Researcher: The binder covers a mostly helical surface, where hydrophobic patches lie among charged side chains, on a carboxymuconolactone decarboxylase family protein from Alphaproteobacteria.

The target is: MARLPYPDPKDLPEDARKLLETLPPLNIFRMIAGSGASFVPFMALINAYLNEGTLDDELRELVILRVGHLCGSAYELHHHVRVSRGLGLSEARIAATAGTLPSPHLSEAENAALAFADDLVAHVKADKALFDAARKHLGDTGIQELAIIVGVYLLVCRYLETFEIELEEKEIEGDSLEDIKRSLESQ

The starting minibinder, 86 residues long, is: NEKEENMEAFIQAFGLTFILLDVAEHELKDPNASEEDRKNLEKAYEQGLQFLYDLQKGIRSPKEIAEEAKQMIFDIIESSEKRKAQ

This is the structural model for those sequences.
């Protein structure tokens, strides 16, 4: 059970309520919709990096998985393993994000990016050598995007764990399927 | 506001695809599912992974994917209701 009740839609700002109404009833969306003025801009930021960023899609997902492992977030890992499989990442590459670096299953750029992410998560400030190695592969814009993505998913994992957001699968029993059906019919 | 509309469509398609994957995985655990039911659910799961690929590579319209994912979710739920009513 989550630490807070999911927000009553009546209590949400209109822009947040409208955005939430266009989204499936995923537990992270249901809860974070109640975060006030930050919800709509936060979703826009995530979408920008998923659609408009310069980082390679596969590298980006490997980093997100790495952050999920560092945080122990089952919710983040569950969904981003699916995203990674949907990108066509092999199981060996997905599993490498949980292992020691460097991995022979990852490219030099991917290993550098994950090592940078490890250090940024552990120490707030990544070591200059790790920064330089990642920047060599990603460039000036790419290293900035990488740092921001690491921070965003660290925030996401902290939010998920702190509010004890449960996987939707645990709620697919009895009336859960009917609730999903009704939500989709109202769209 | 074209950027906002594209963002909403992409997020909706992504979220609906996640629901499709969740529902398919859940129904695959049903001990009463027939071999044909399991085959159809596995195909739905694989189609969900293909939707994620198409979204992330910009191959298909997010709106089209959202509608297909939504219909597949309905089909799975209706099949589940019919099976449990037996």
């Amino acid at each position: 059970m989550a630490r807070l009740p999911y927000p009553d839609p009546k209590d949400l700002p209109e822009d947040a309520r409208k955005l939430l109404e266009t989204l499936p009833p995923l537990n992270i969306f249901r809860m974070i919709a109640g975060s006030g003025a930050s919800f709509v801009p936060f979703m826009a930021l995530i979408n920008a990096y998923l659609n408009e960023g310069t980082l390679d899609d596969e590298l980006r997902e490997l980093v997100i998985l790495r952050v999920g492992h560092l945080c122990g977030s089952a919710y983040e890992l569950h969904h981003h393993v699916r995203v990674s499989r949907g990108l066509g990442l092999s199981e060996a590459r997905i599993a490498a994000t949980a292992g020691t670096l460097p991995s022979p299953h990852l490219s030099e750029a991917e290993n550098a990016a994950l090592a940078f992410a490890d250090d940024l998560v552990a120490h707030v400030k990544a070591d200059k050598a790790l920064f330089d190695a990642a920047r060599k592969h990603l460039g000036d814009t790419g290293i900035q995007e990488l740092a921001i993505i690491v921070g965003v998913y660290l925030l996401v994992c902290r939010y998920l764990e702190t509010f004890e957001i449960e996987l939707e699968e645990k709620e697919i029993e009895g009336d859960s399927l009917e609730d999903i059906k009704r939500s989709l019919e109202s769209q | 506001n074209e950027k906002e509309e594209n963002m909403e469509a992409f997020i909706q398609a992504f979220g609906l695809t996640f629901i499709l994957l969740d529902v398919a995985e859940h129904e695959l655990k049903d001990p009463n599912a027939s071999e044909e039911d399991r085959k159809n659910l596995e195909k739905a799961y694989e189609q969900g992974l293909q939707f994620l690929y198409d979204l992330q590579k910009g191959i298909r319209s997010p709106k089209e994917i959202a509608e297909e994912a939504k219909q597949m979710i309905f089909d799975i739920i209706e099949s589940s209701e019919k099976r449990k009513a037996q």

Modeller: The structures and binding effects are all computed, not measured, and may be mistaken.

Researcher: What does E25S+F74Y do?

Modeller: Glu25, on binder helix 1, forms a salt bridge with target Arg82, while Phe74, on helix 3, rests against target Lys181, Leu184 and Glu185. The mutant ranks lower and has no reliable modelled placement. Losing the charge pair or adding a hydroxyl could be responsible, but the effects cannot be separated.

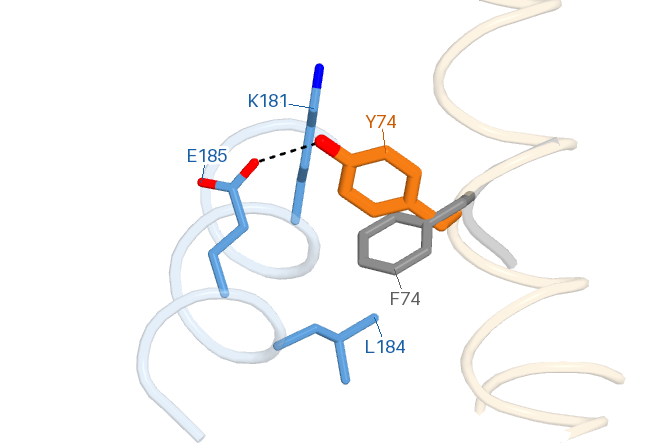
F74Y is shown with the old side chain gray, the new one orange, and target Lys181, Leu184 and Glu185 blue. In every panel, a dashed line is a polar contact in that particular model; some don't hold up in repeat predictions, and the text doesn't count them.

Researcher: And Q56F, on helix 2?

Modeller: Gln56 hydrogen-bonds to the backbone of target Val83 and touches Leu87. Predicted affinity hardly moves. Phenylalanine lies against both residues, perhaps trading the hydrogen bond for packing of similar worth.

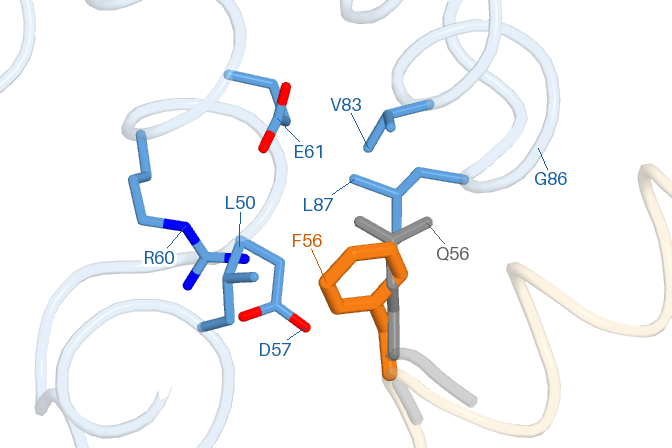
Q56F is shown with target Leu50, Arg60, Val83 and Leu87.

Researcher: What about K70D, on helix 3?

Modeller: Lys70 lies against target Leu184 and hydrogen-bonds to the backbones of Leu184 and Gln187. The calculation disfavors the mutation and leaves the binder's position uncertain. Aspartate is shorter and cannot donate those bonds, which may explain the loss.

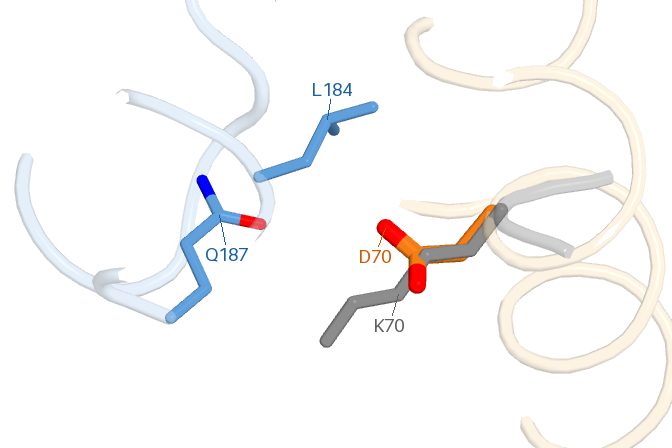
K70D appears beside target Leu184 and Gln187.

Researcher: How does S80M fare on the same helix?

Modeller: Ser80 only grazes target Leu177. Predicted affinity falls, and no dependable arrangement emerges. Methionine may be too bulky here, though the contacts do not establish that.

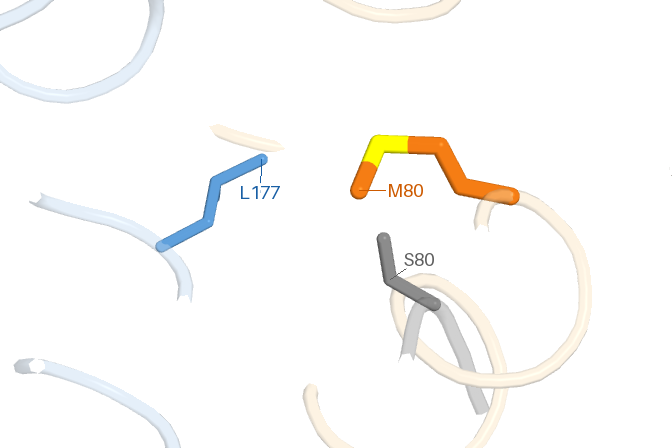
S80M is drawn with target Leu177.

Researcher: What happens with M7E, on helix 1?

Modeller: Met7 makes a glancing contact with target Asn47. The mutant ranks about level with the start. Glutamate sits near the target's similarly charged Glu52, apparently at little net cost.

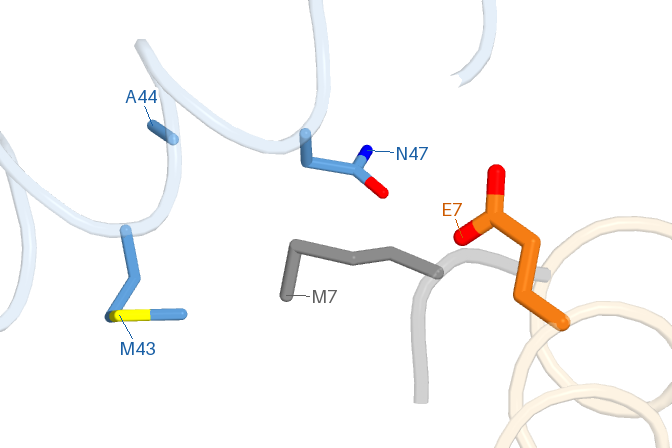
M7E is shown with target Met43, Ala44 and Asn47.

Researcher: And Y45F, on helix 2?

Modeller: Tyr45 brushes target Arg82 and Arg85. The calculation is largely indifferent. Phenylalanine still skims Arg82, while binder His26 loses its hydrogen bond to the backbone of target Ile172. The hydroxyl seems dispensable.

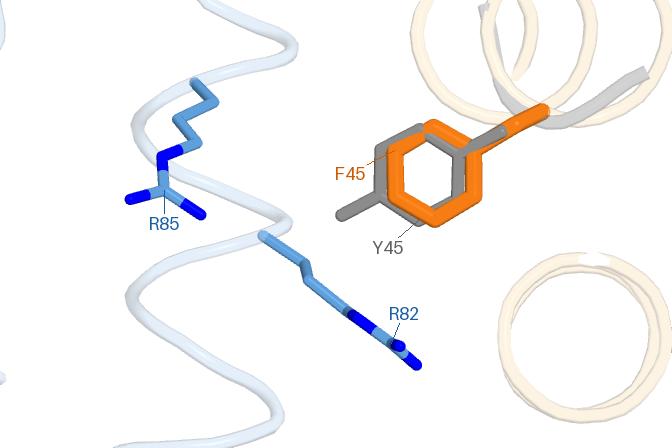
Y45F appears with target Arg82 and Arg85.

Researcher: What does M7A do?

Modeller: It shortens the methionine that grazes target Asn47. This mutant ranks lower, without a trustworthy pose. Since glutamate is tolerated, side-chain length may matter more here than hydrophobicity.

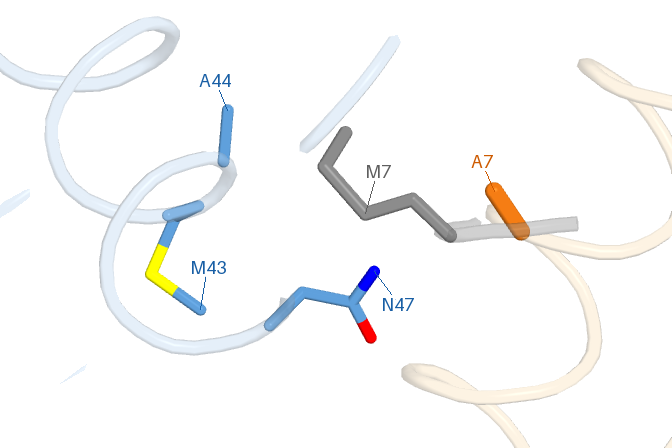
M7A is laid onto the earlier design's pose, beside target Met43, Ala44 and Asn47.

Researcher: How about K57R, on helix 2?

Modeller: Lys57 just reaches target Leu87. Predicted affinity holds steady, so the start remains the working design. Arginine pairs with target Glu58 and hydrogen-bonds to the Leu87 backbone, but binder His26 loses its bond to target Ile172, possibly offsetting the gain.

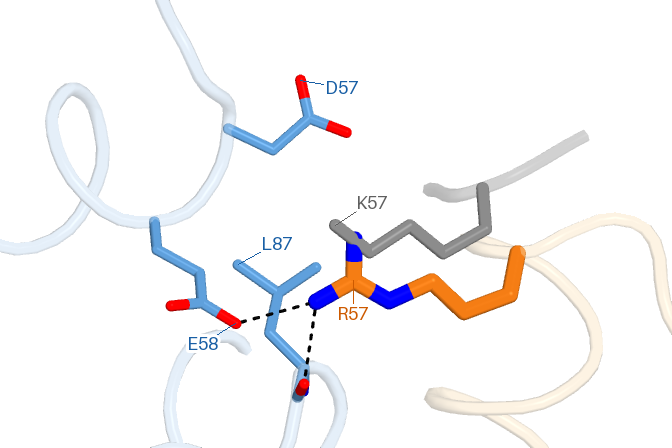
K57R is drawn with target Asp57, Glu58 and Leu87.

Researcher: And L52F, on that helix too?

Modeller: Leu52 sits against target Gly86. The mutation is favored by the calculation and enters the working design. The ring lies on target Arg82 and Val83, and binder Ile11 gains contacts with target Phe29 and Asn47, although binder Tyr53 loses a backbone hydrogen bond to Gly86. The broader side chain may seat the helices more snugly.

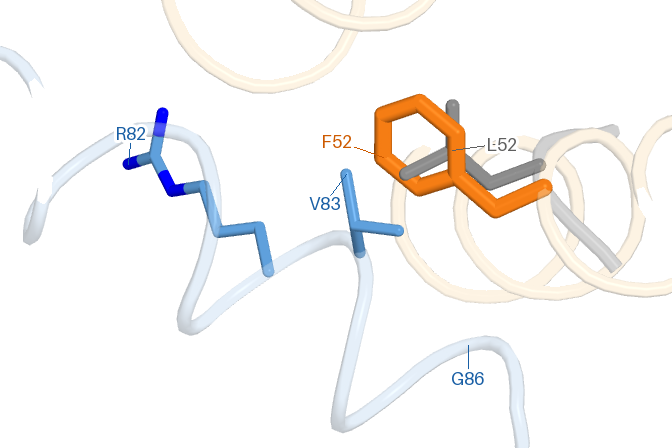
L52F is shown with target Arg82, Val83 and Gly86.

Researcher: What comes of F18T, on helix 1?

Modeller: Phe18 nestles among target Leu26, His79 and Val83. Predicted affinity falls sharply. Threonine keeps the first two contacts but loses Val83, and binder Ile11 loses target Pro24 and Asn47. A small, polar side chain probably cannot fill the ring's space.

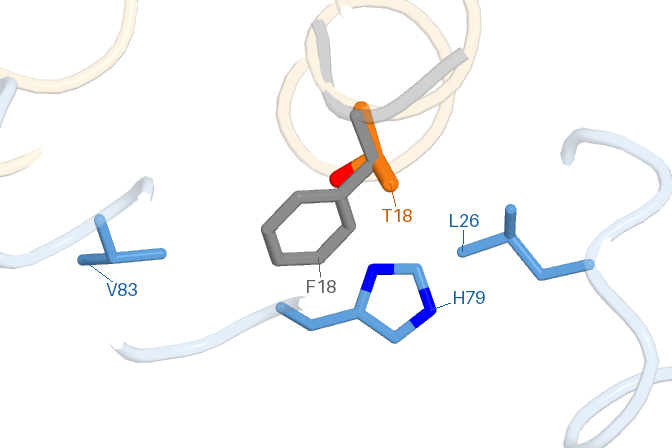
F18T appears with target Leu26, His79 and Val83.

Researcher: What does Q56F do with Phe52 in place?

Modeller: Here Gln56 hydrogen-bonds to target Arg60 and touches Leu87. The mutant ranks higher and becomes the working design. Phe56 now reaches target Leu50 and Arg60 as well as Val83 and Leu87. The same mutation is neutral alongside Leu52, so Phe52, a helical turn away, probably positions this ring to cover more surface.

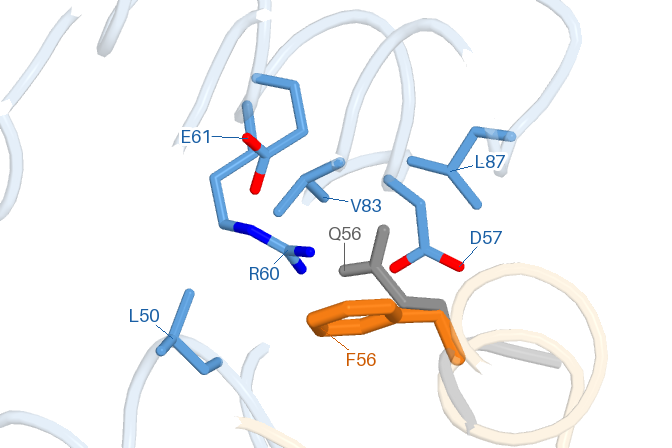
Q56F is drawn among target Leu50, Arg60, Val83 and Leu87.

Researcher: And F52L+E81R?

Modeller: Phe52 covers target Arg82 and Val83, while Glu81, on helix 3, pairs with target Lys181 near Glu178. The calculation strongly disfavors the combination. Leucine makes only faint contacts, and Arg81 pairs with Glu178 but sits near the positive Lys181. Losing the ring plausibly hurts, given the L52F result, but the arginine's share is unknown.

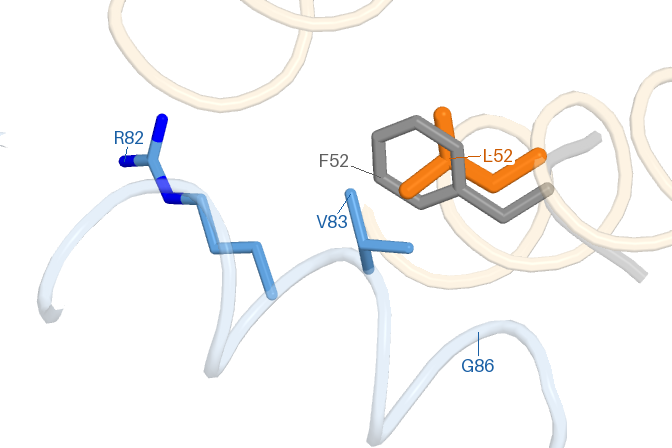
F52L is shown beside target Arg82, Val83 and Gly86.

Researcher: How does E8I fare, on helix 1?

Modeller: Glu8 leans on target Thr22. Predicted affinity rises, and the mutation is carried forward. Isoleucine keeps that contact and adds target Leu19, so a hydrophobic side chain seems to suit this patch, even though binder Ile11 and Gln12 give up some contacts.

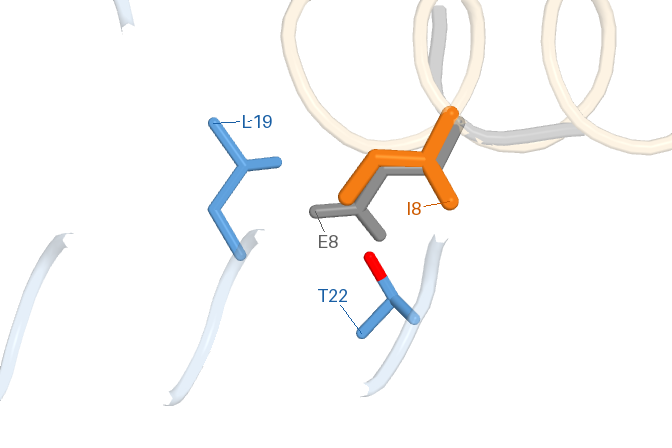
E8I appears with target Leu19 and Thr22.

Researcher: What about F14L+L16N, further along that helix?

Modeller: Phe14 touches target Leu50 and Val83, and Leu16 touches target Pro24 and Leu184. The pair ranks higher, and both join the working design. Leu14 only skims the ring's former partners, while Asn16 hydrogen-bonds to target Gln187, which binder Gln12 now touches too. Some contacts elsewhere disappear, including binder Glu81's salt bridge. The new bond or reduced crowding may help, but neither mutation can be credited alone.

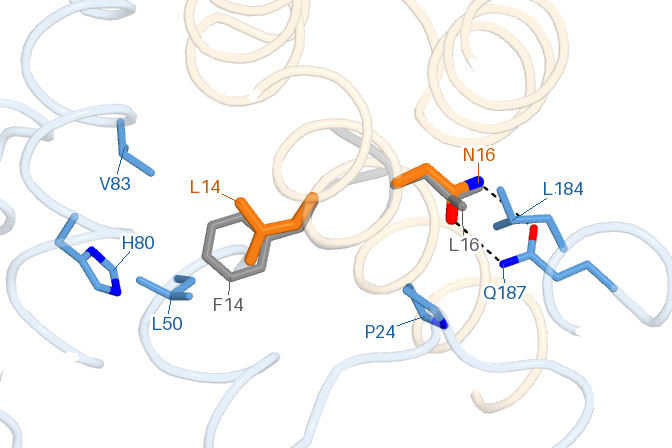
F14L+L16N is shown with target Pro24, Leu50, Val83, Leu184 and Gln187.

Researcher: What happens with F18Y?

Modeller: Phe18 still meets target Leu26, His79 and Val83. The ranking is essentially unchanged, so phenylalanine stays. Tyrosine preserves those contacts and adds a backbone hydrogen bond with target Arg82. Taken with the threonine result, this suggests that the ring is what matters.

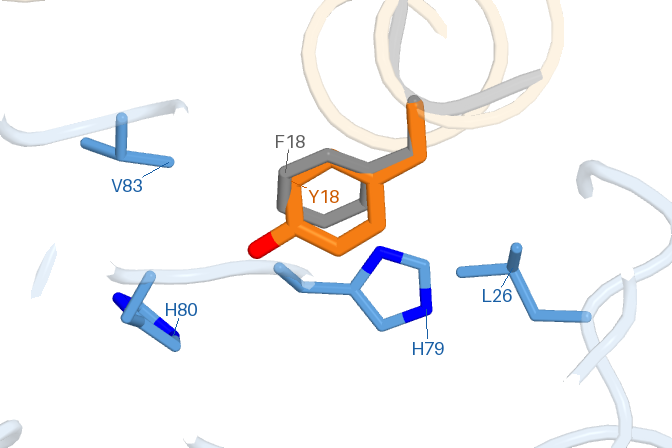
F18Y is drawn with target Leu26, His79, His80 and Val83.

Researcher: And K29R, also on helix 1?

Modeller: Lys29 has no consistent target contact in the working design. Predicted affinity stays about the same, and lysine is kept. Arginine finds no lasting partner either, which probably explains why.

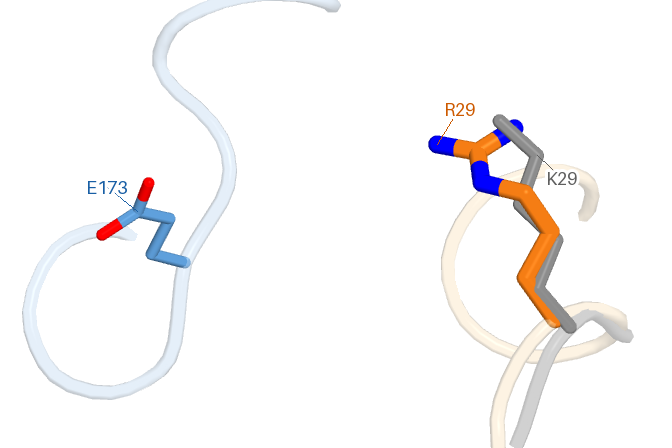
K29R appears with target Glu173.

Researcher: Which design ranks highest overall?

Modeller: The one carrying E8I+F14L+L16N+L52F+Q56F, which ranks far above the start and has a confidently predicted interface.

Its sequence is: NEKEENMIAFIQALGNTFILLDVAEHELKDPNASEEDRKNLEKAYEQGLQFFYDLFKGIRSPKEIAEEAKQMIFDIIESSEKRKAQ

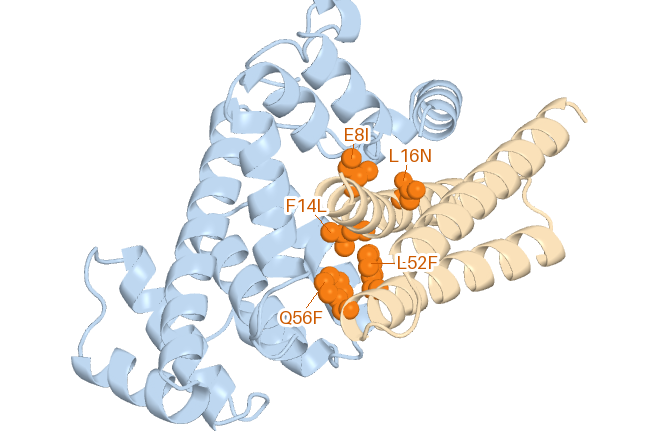
The whole final complex shows the target pale blue, the binder pale orange, and side chains that differ from the start as orange spheres.

Researcher: What does this target want from a binder?

Modeller: The predictions favor aromatic rings around target Val83: phenylalanine or tyrosine at binder position 18, and phenylalanine at 52 and 56, with the benefit at 56 appearing only alongside Phe52. They also favor hydrophobic Ile8 against target Leu19, and the smaller Leu14 together with polar Asn16.

In the final model, binder Asp22 and Glu25 form salt bridges with target Arg82, while binder Lys70, Ile73, Phe74 and Ile77 cover the target helix bearing Leu177, Lys181 and Leu184. Of these, only Lys70 is varied alone.

The predictions argue against alanine at 7, threonine at 18, aspartate at 70 and methionine at 80, as well as E25S+F74Y and F52L+E81R. An added polar contact, as with K57R or F18Y, need not raise predicted affinity. The clearest modelled gains come from fitting nonpolar side chains to the target's hydrophobic patches.